# Tuning an antibody against a clostridial SpaA-like domain

The target is a SpaA-like prealbumin fold domain-containing protein from *Clostridium*, possibly just one domain of it: MSDTTSKENNENITDIMSEQNEEAKVLNSGEIIVISILECGENEYLQGVKINLYKINGLSPVLIESKVTNEEGKVIFSRVEEGCYRIIEIIDKKYFEKPKYISWNEIIIDNNNKKQKVVVVNKIKNNISPNKHKHCI

The starting binder was an antibody Fv: VH: QVQLVQSGAEVKKPGSSVKVSCKASGGSFNERYFEYSWVRQAPGQGLEWMGGIILLFGKANYAQKFQGRVTITADESTSTAYMELSSLRSEDTAVYYCARDSMPNFTRVWGQGTTVTVSS VL: DIQMTQSPSSVSTSVGDRVTITCRASQDVDDLLAWYQQKPGKAPKLLIYDAKNLASGVPSRFSGSGSGTDFTLTISTLQPEDFATYYCQQRDSDVETFGGGTKVDIK

The two are predicted to dock like this:
Amino acid sequence: MSDTTSKENNENITDIMSEQNEEAKVLNSGEIIVISILECGENEYLQGVKINLYKINGLSPVLIESKVTNEEGKVIFSRVEEGCYRIIEIIDKKYFEKPKYISWNEIIIDNNNKKQKVVVVNKIKNNISPNKHKHCI
Amino acid sequence: QVQLVQSGAEVKKPGSSVKVSCKASGGSFNERYFEYSWVRQAPGQGLEWMGGIILLFGKANYAQKFQGRVTITADESTSTAYMELSSLRSEDTAVYYCARDSMPNFTRVWGQGTTVTVSS
Amino acid sequence: DIQMTQSPSSVSTSVGDRVTITCRASQDVDDLLAWYQQKPGKAPKLLIYDAKNLASGVPSRFSGSGSGTDFTLTISTLQPEDFATYYCQQRDSDVETFGGGTKVDIK
């Protein structure tokens, strides 16, 4: 159900992702930045959303850490060991469609990929939002 | 930790109205992404959902039983929700709770309850 | 409005027992069902959301299951603090109906 293949969803999303430059050579120095936004309008950041980081190891994924997005819709996972990871956003499906991940929600941290960013786009269900509401038309 | 603080107990006569307030305090948050709801409980009885308001849309929804008698509103600038019940009867004697849900991640917080007694 | 039928209405039981409470919705509510615990004179406390997810701080002896119309709350090993009334609530419609409650009393 989740779809993370679209790279052209929003030029503002792209701008957010392009500003990262970080050092690539320190062990256990991996960093994963997650930004959650509400689809439509002016790149409104979605505060209060739970983000789970799982490590993938060929067996059942292992939950490493769980954080909640801040006022900038952001979660930062620091000091991430090399490995394969999955980002899962937990959002109340009473109000929201399933999250859409822009740059995939599976991440590799290694010597060449120390800094990773995931953008999660959220849409309020049509049956919850009144027609012509101010926020998402 | 957010708290919901409700207005004090009230004694009312049949045919009158009551308006109960519910103020959220204790933290920074975006009030637009909350739903405030009202649930009552008559003495010895179960929980009864009355209605709710999603702050992002500013529109209330009501259980059919209360349609036409209850009005739910909210003031985002003061983080306060209100429930007004009109044409009171003795059967409306109950504890009235407000509850707040975070839309992005279901986290429900309850107020302490407000006792409304309707008697002649 | 969606009707929620909860059973049993009460159960007398002992510390250490397994307690099972059921809730049936009059129509499919997916897994948008919550369970609450309420003690006398207190506001309800969320135990389970989305049918099976434990709320923060809730002991693992509580579990929820089901989807669609049939749901179950289980207390695997009842503790003295678990004597209370339990309610289900559907959240699939904009009118969030409660079940009638199940009182769990000491025998």
């Amino acid at each position: 159900m989740s779809d993370t293949t679209s790279k052209e969803n929003n030029e503002n999303i792209t701008d957010i992702m392009s500003e990262q430059n970080e050092e690539a050579k320190v062990l256990n120095s991996g960093e994963i930045i997650v930004i959650s936004i509400l689809e439509c309008g002016e790149n409104e950041y979605l505060q209060g959303v739970k983000i789970n980081l799982y490590k993938i190891n060929g067996l059942s994924p292992v939950l490493i850490e769980s954080k909640v997005t801040n006022e900038e819709g952001k979660v930062i996972f620091s000091r991430v060991e090399e490995g394969c990871y999955r980002i899962i956003e937990i959002i109340d499906k009473k109000y929201f469609e399933k999250p859409k991940y822009i740059s995939w929600n599976e991440i590799i941290i290694d010597n060449n990929n120390k800094k990773q960013k995931v953008v999660v786009v959220n849409k309020i269900k049509n049956n919850i939002s009144p027609n012509k509401h101010k926020h998402c038309i | 930790q957010v708290q919901l603080v409700q207005s004090g107990a009230e004694v009312k006569k049949p045919g009158s109205s009551v308006k109960v307030s519910c103020k959220a305090s204790g933290g920074s948050f975006n009030e637009r992404y909350f739903e405030y709801s009202w649930v009552r409980q008559a003495p010895g009885q179960g929980l009864e959902w009355m209605g709710g308001i999603i702050l992002l849309f500013g529109k209330a929804n009501y259980a059919q039983k209360f349609q036409g008698r209850v009005t739910i509103t909210a003031d985002e600038s003061t983080s306060t929700a209100y429930m007004e019940l009109s044409s009171l009867r003795s059967e409306d004697t109950a504890v009235y709770y407000c509850a707040r849900d975070s839309m992005p991640n279901f986290t429900r917080v309850w107020g302490q309850g407000t006792t409304v007694t309707v008697s002649s | 409005d969606i009707q929620m039928t909860q059973s049993p209405s009460s159960v007398s039981t002992s510390v250490g027992d397994r307690v099972t409470i059921t809730c049936r919705a009059s129509q499919d509510v997916d897994d948008l069902l919550a369970w609450y615990q309420q003690k006398p004179g207190k506001a309800p406390k969320l135990l389970i959301y989305d049918a099976k997810n434990l709320a923060s701080g809730v002991p693992s002896r509580f579990s929820g299951s089901g989807s669609g119309t049939d749901f179950t709350l289980t207390i695997s090993t009842l503790q003295p603090e678990d004597f209370a009334t339990y309610y289900c609530q559907q959240r699939d419609s904009d009118v969030e109906t409660f079940g009638g409650g199940t009182k769990v009393d000491i025998k």

Heavy- and light-chain residues carry the prefixes H: and L:, while target residues have none. Numbering is sequential along each chain. Every structure and binding verdict here was computed, and none was measured.

The site consisted mostly of loops. One stretch presented D92, K93, K94 and Y95 to both antibody chains. The heavy chain also reached E44, the hydrophobic L38, L46 and V49, and a patch formed by I124 and I128 through P130. Each round was built on, and compared with, the best design so far.

## Round 1: H:D101E

H:D101, in CDR-H3, only grazed Y95. Lengthening it to glutamate was predicted to strengthen binding, and the swap was kept. H:E101 hydrogen-bonded to Y95, probably because the extra methylene brought its carboxylate within reach of the hydroxyl. An unfavorable approach between L:D50 and D92 also disappeared.

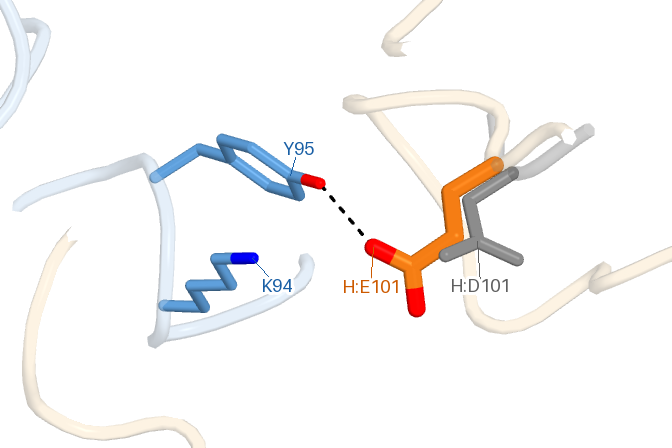
H:D101E near K94 and Y95, with the old side chain in gray, the new one in orange and target residues in blue. Each close-up shows one of several predicted models, with close polar atoms joined by dashes; the text counts only contacts that most of the models share.

## Round 2: H:K59H and L:E96F

H:K59 in CDR-H2 brushed P130, while L:E96 in CDR-L3 packed against K94 and formed a salt bridge with it. The pair of swaps was predicted to be strongly deleterious and was dropped.

H:H59 made no steady contact. L:F96 still lay against K94 but could not pair with its charge. H:E35 lost its own bridge to K94, and the H:E101 bond to Y95 went too. Stripping the lysine of both acidic partners likely outweighed a few new contacts, though neither swap was tested alone.

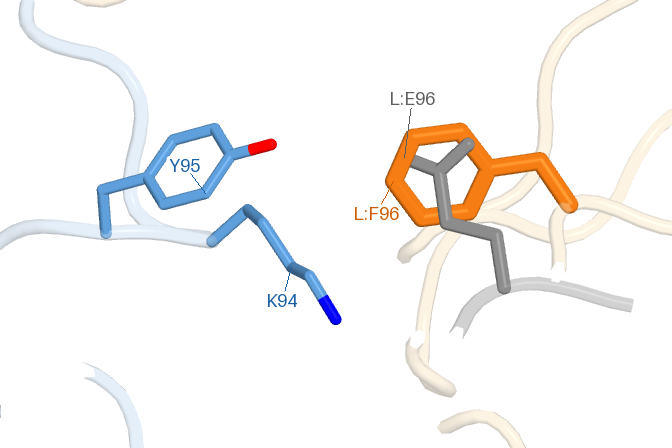
L:E96F beside the target's K94 and Y95.

## Round 3: H:S28F and L:L32F

H:S28 in CDR-H1 had no consistent contact, and L:L32 in CDR-L1 rested against K93. Making both phenylalanine was predicted to weaken binding greatly, so neither stayed. H:F28 found no partner and L:F32 still touched K93. L:E96 stopped packing on K94 and H:E101 began packing on Y95, but these small shifts do not explain so large a decline.

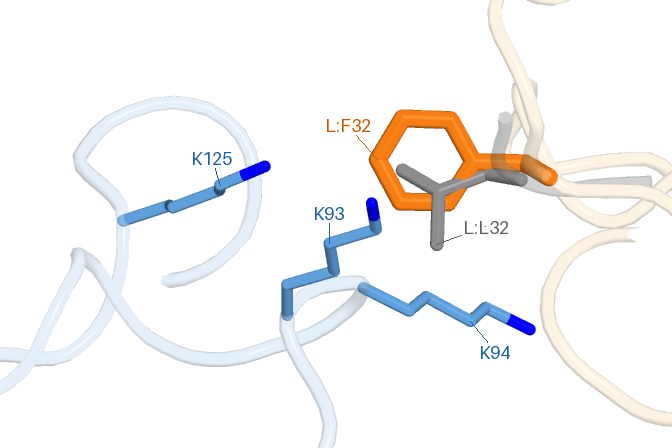
L:L32F with K93, K94 and K125 of the target.

## Round 4: H:R32W

H:R32 in CDR-H1 formed a salt bridge with E44. Tryptophan here was predicted to be very harmful and was discarded. The antibody could no longer be placed on the target with confidence, so its new contacts are unknown. Plausibly, a bulky neutral ring was a poor substitute for a flexible cation facing an acid.

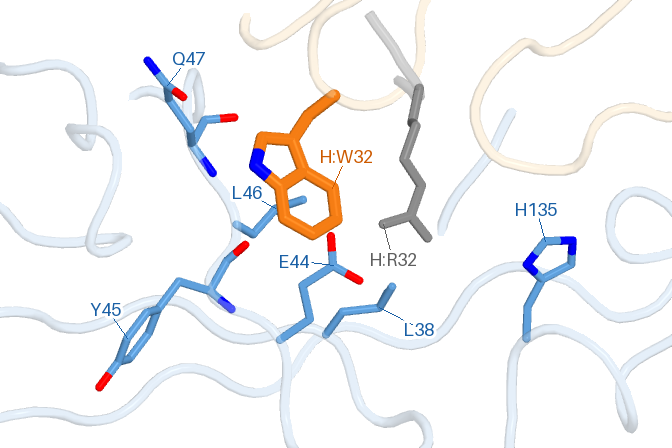
H:R32W overlaid on the earlier design's pose, near E44, Y45, L46 and Q47.

## Round 5: L:D94E

L:D94 in CDR-L3 made glancing contact with N127 and I128. The swap to glutamate was predicted to be neutral and was not kept. The longer acid skimmed K94 as well, but apparently gained no firm interaction from its added reach.

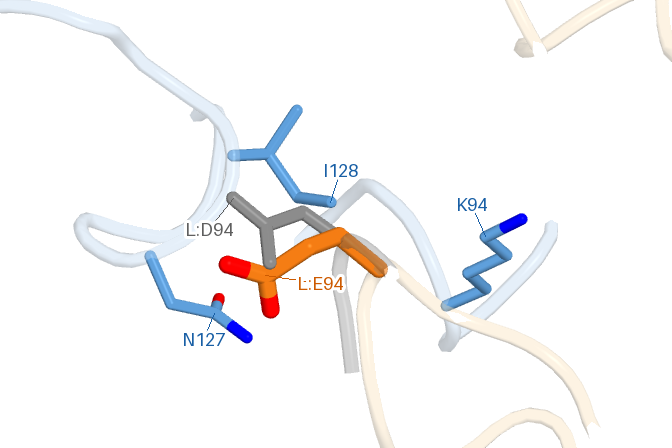
L:D94E alongside K94, N127 and I128.

## Round 6: H:R32K and H:P104L

H:R32 still paired with E44, and H:P104 in CDR-H3 sat against V49. Together, these swaps were predicted to be beneficial, and both were carried forward.

H:K32 preserved the salt bridge, while H:L104 spread across L46, V49 and F96. Elsewhere, H:N30 gained a hydrogen bond to the Q47 backbone, H:Y33 packed on E44, and L:D50 on K93. Leucine's fuller coverage of a hydrophobic patch is an appealing explanation, but the two swaps share the credit.

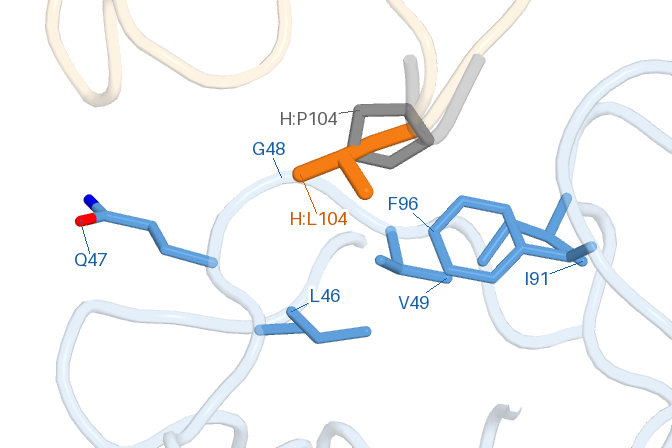
H:P104L among target residues including L46, V49, I91 and F96.

## Round 7: H:E35W and L:R91Y

H:E35 formed a salt bridge with K94 and both hydrogen-bonded to and packed on Y95. L:R91 in CDR-L3 paired with D92 and leaned on K94. Replacing both with aromatics was predicted to weaken binding severely, and the variant was abandoned. No reliable pose emerged. Two large rings may have crowded this polar center while removing its charge partners, though their separate effects are unknown.

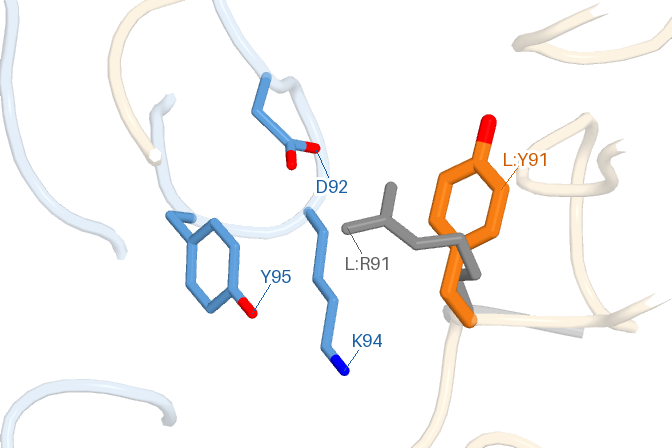
L:R91Y next to D92, K94 and Y95.

## Round 8: H:F29L

H:F29 in CDR-H1 packed against Q47. Shrinking it to leucine was predicted to be harmless but brought no gain, so phenylalanine stayed. H:L29 had no steady contact, suggesting that the ring's contact with Q47 contributed little.

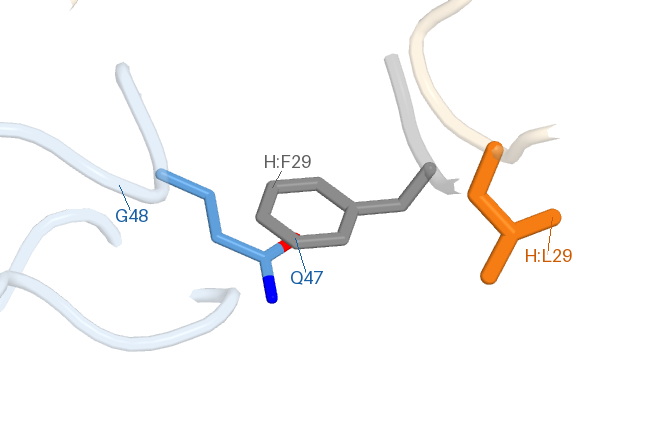
H:F29L near the target's Q47 and G48.

## Round 9: H:K59S and L:D31N

H:K59 now had no lasting contact, and L:D31 in CDR-L1 formed a salt bridge with K93. Predicted binding was essentially unchanged by the pair, which was not adopted. H:S59 brushed P130, L:N31 hydrogen-bonded to K93, and L:D50 lost its packing on that lysine. A neutral polar partner seemed enough for K93 at this position.

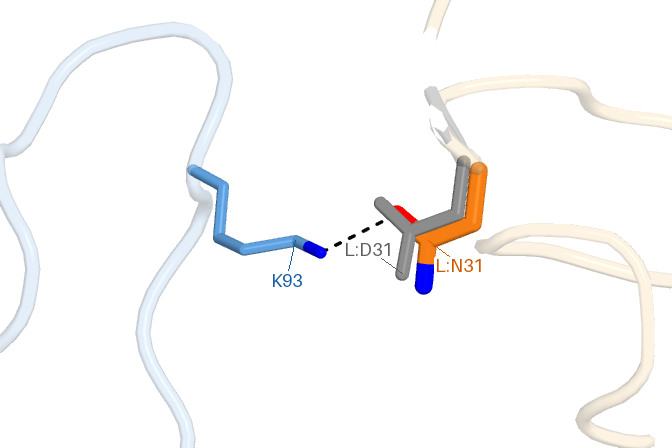
L:D31N facing K93 of the target.

## Round 10: H:I54Y

H:I54 in CDR-H2 packed on Y95. Tyrosine was predicted to be deleterious, so isoleucine remained. H:Y54 touched both Y95 and I128, but the H:N30 bond to Q47 and the packing of H:M103 on F96 were lost. The larger ring may have nudged the heavy chain away from those contacts.

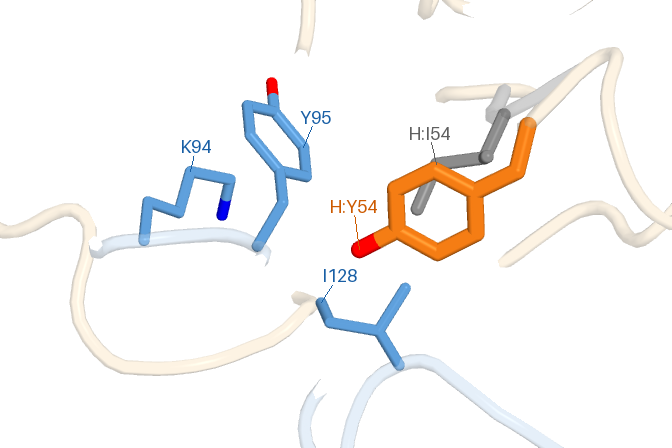
H:I54Y with K94, Y95 and I128.

## Round 11: H:S102Y

H:S102 in CDR-H3 lay just within reach of D92 and Y95. The swap was predicted to be neutral and was left behind. H:Y102 packed on G48 and hydrogen-bonded to the Q47 backbone, while H:N30 lost its bond to that same backbone. One interaction apparently just replaced another.

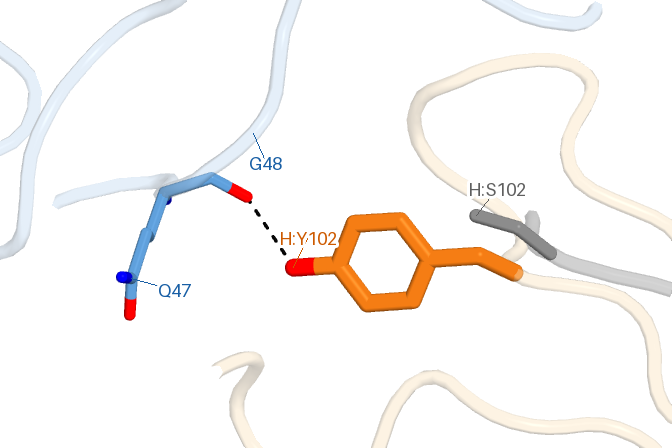
H:S102Y beside Q47 and G48.

## Round 12: H:F106M and L:R91S

H:F106 in CDR-H3 covered I90, I91 and D92, while L:R91 bridged to D92 and packed on K94. The combination was predicted to be harmless, though no better, and was not kept.

H:M106 lost I90, and L:S91 retained only the K94 contact. H:N105 also lost its bond to the G48 backbone. New backbone hydrogen bonds, from H:M103 to D92 and from L:D92 to N127, may have compensated. The arginine's salt bridge was dispensable here, so its loss alone probably did not explain round 7.

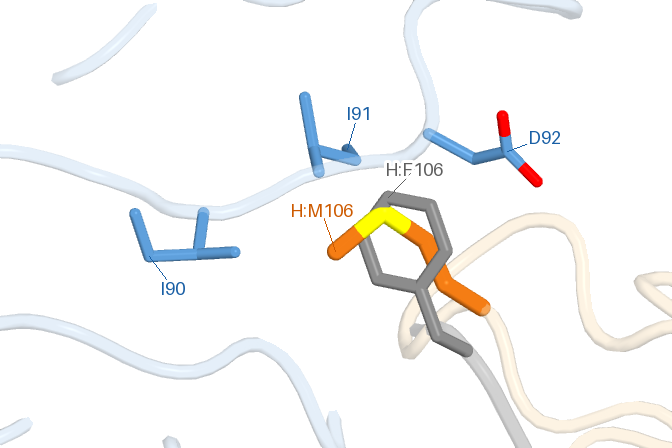
H:F106M against I90, I91 and D92.

## Round 13: H:F106Y and L:D94N

H:F106 again started out against I90, I91 and D92, while L:D94 only skimmed K94, N127 and I128. These swaps were predicted to strengthen binding, and both joined the best design so far.

H:Y106 kept the ring's packing and added hydrogen bonds to the backbones of I91 and K93. L:N94 bonded to the N127 backbone, and H:E101 packed on Y95. Both swaps added a hydrogen-bond donor with little change in shape, which likely suited these loop backbones. Their individual contributions were not separated.

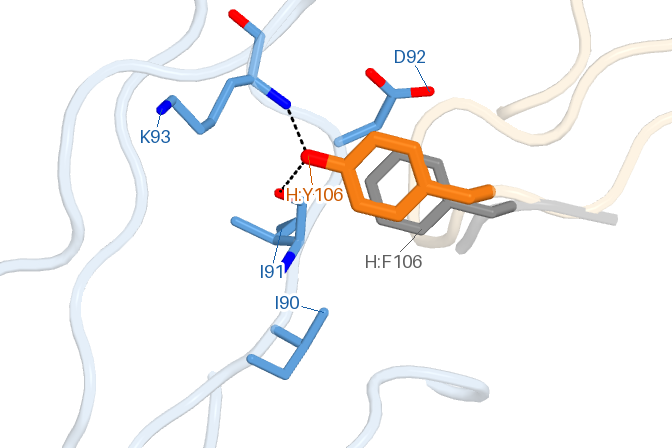
H:F106Y with I90, I91, D92 and K93.

## Round 14: L:E96D

L:E96 packed on K94 and paired with its charge. Shortening it to aspartate was predicted to be neutral, so glutamate stayed. L:D96 kept the salt bridge without the packing. H:R108 gained a bridge to D92, while L:R91 came close to the like-charged K94. Taken with round 2, this suggests that charge mattered more than length here.

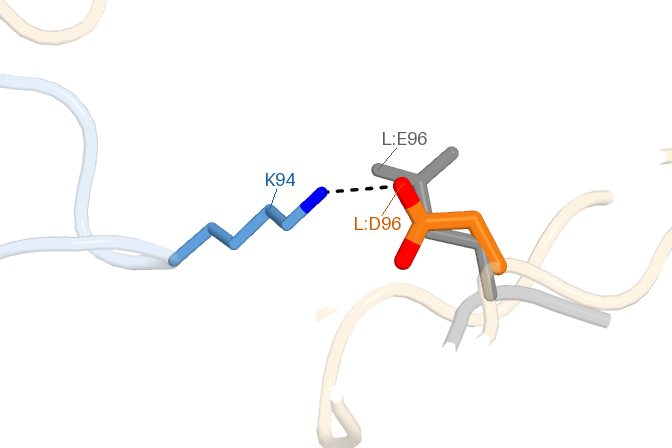
L:E96D opposite the target's K94.

## The final design

The best design overall came from round 13: VH: QVQLVQSGAEVKKPGSSVKVSCKASGGSFNEKYFEYSWVRQAPGQGLEWMGGIILLFGKANYAQKFQGRVTITADESTSTAYMELSSLRSEDTAVYYCARESMLNYTRVWGQGTTVTVSS VL: DIQMTQSPSSVSTSVGDRVTITCRASQDVDDLLAWYQQKPGKAPKLLIYDAKNLASGVPSRFSGSGSGTDFTLTISTLQPEDFATYYCQQRDSNVETFGGGTKVDIK

It carried H:R32K, H:D101E, H:P104L, H:F106Y and L:D94N. It was predicted to bind far more strongly than the starting antibody, and its interface was modelled with confidence.

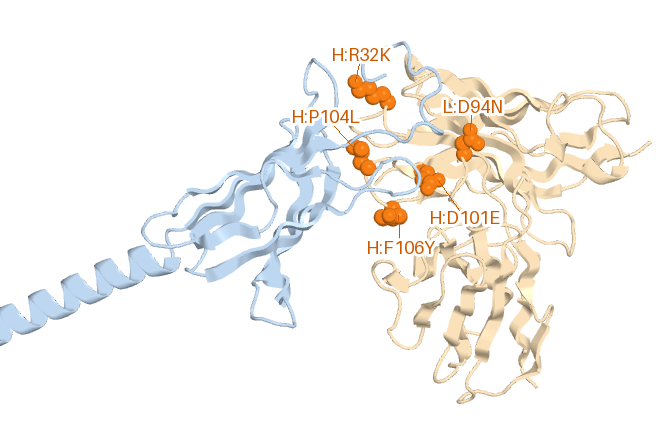
The final complex, with the target in pale blue, the binder in pale orange and side chains that differ from the start as orange spheres.

## What this target wants

The predictions favor acids around K94 and Y95: glutamate at H:35 and H:101, and either acid at L:96. They also favor a cation at H:32 facing E44. The salt bridges from L:31 to K93 and from L:91 to D92 looked more negotiable.

Around that polar center, the best design placed leucine at H:104 over L46, V49 and F96, and a compact isoleucine at H:54 against Y95. H:Y33, H:F57 and H:M103 supplied further packing but were never varied. Hydrogen-bond donors aimed at target backbone, tyrosine at H:106 and asparagine at L:94, were favored as a pair.

The main thing to avoid is trading a charged contact for a bulky aromatic, since every variant that did so was predicted to bind far more weakly. Extra bulk at H:54 was also disfavored, as were phenylalanines at H:28 and L:32 together. A new contact was no guarantee of progress, especially when an existing one was lost along the way.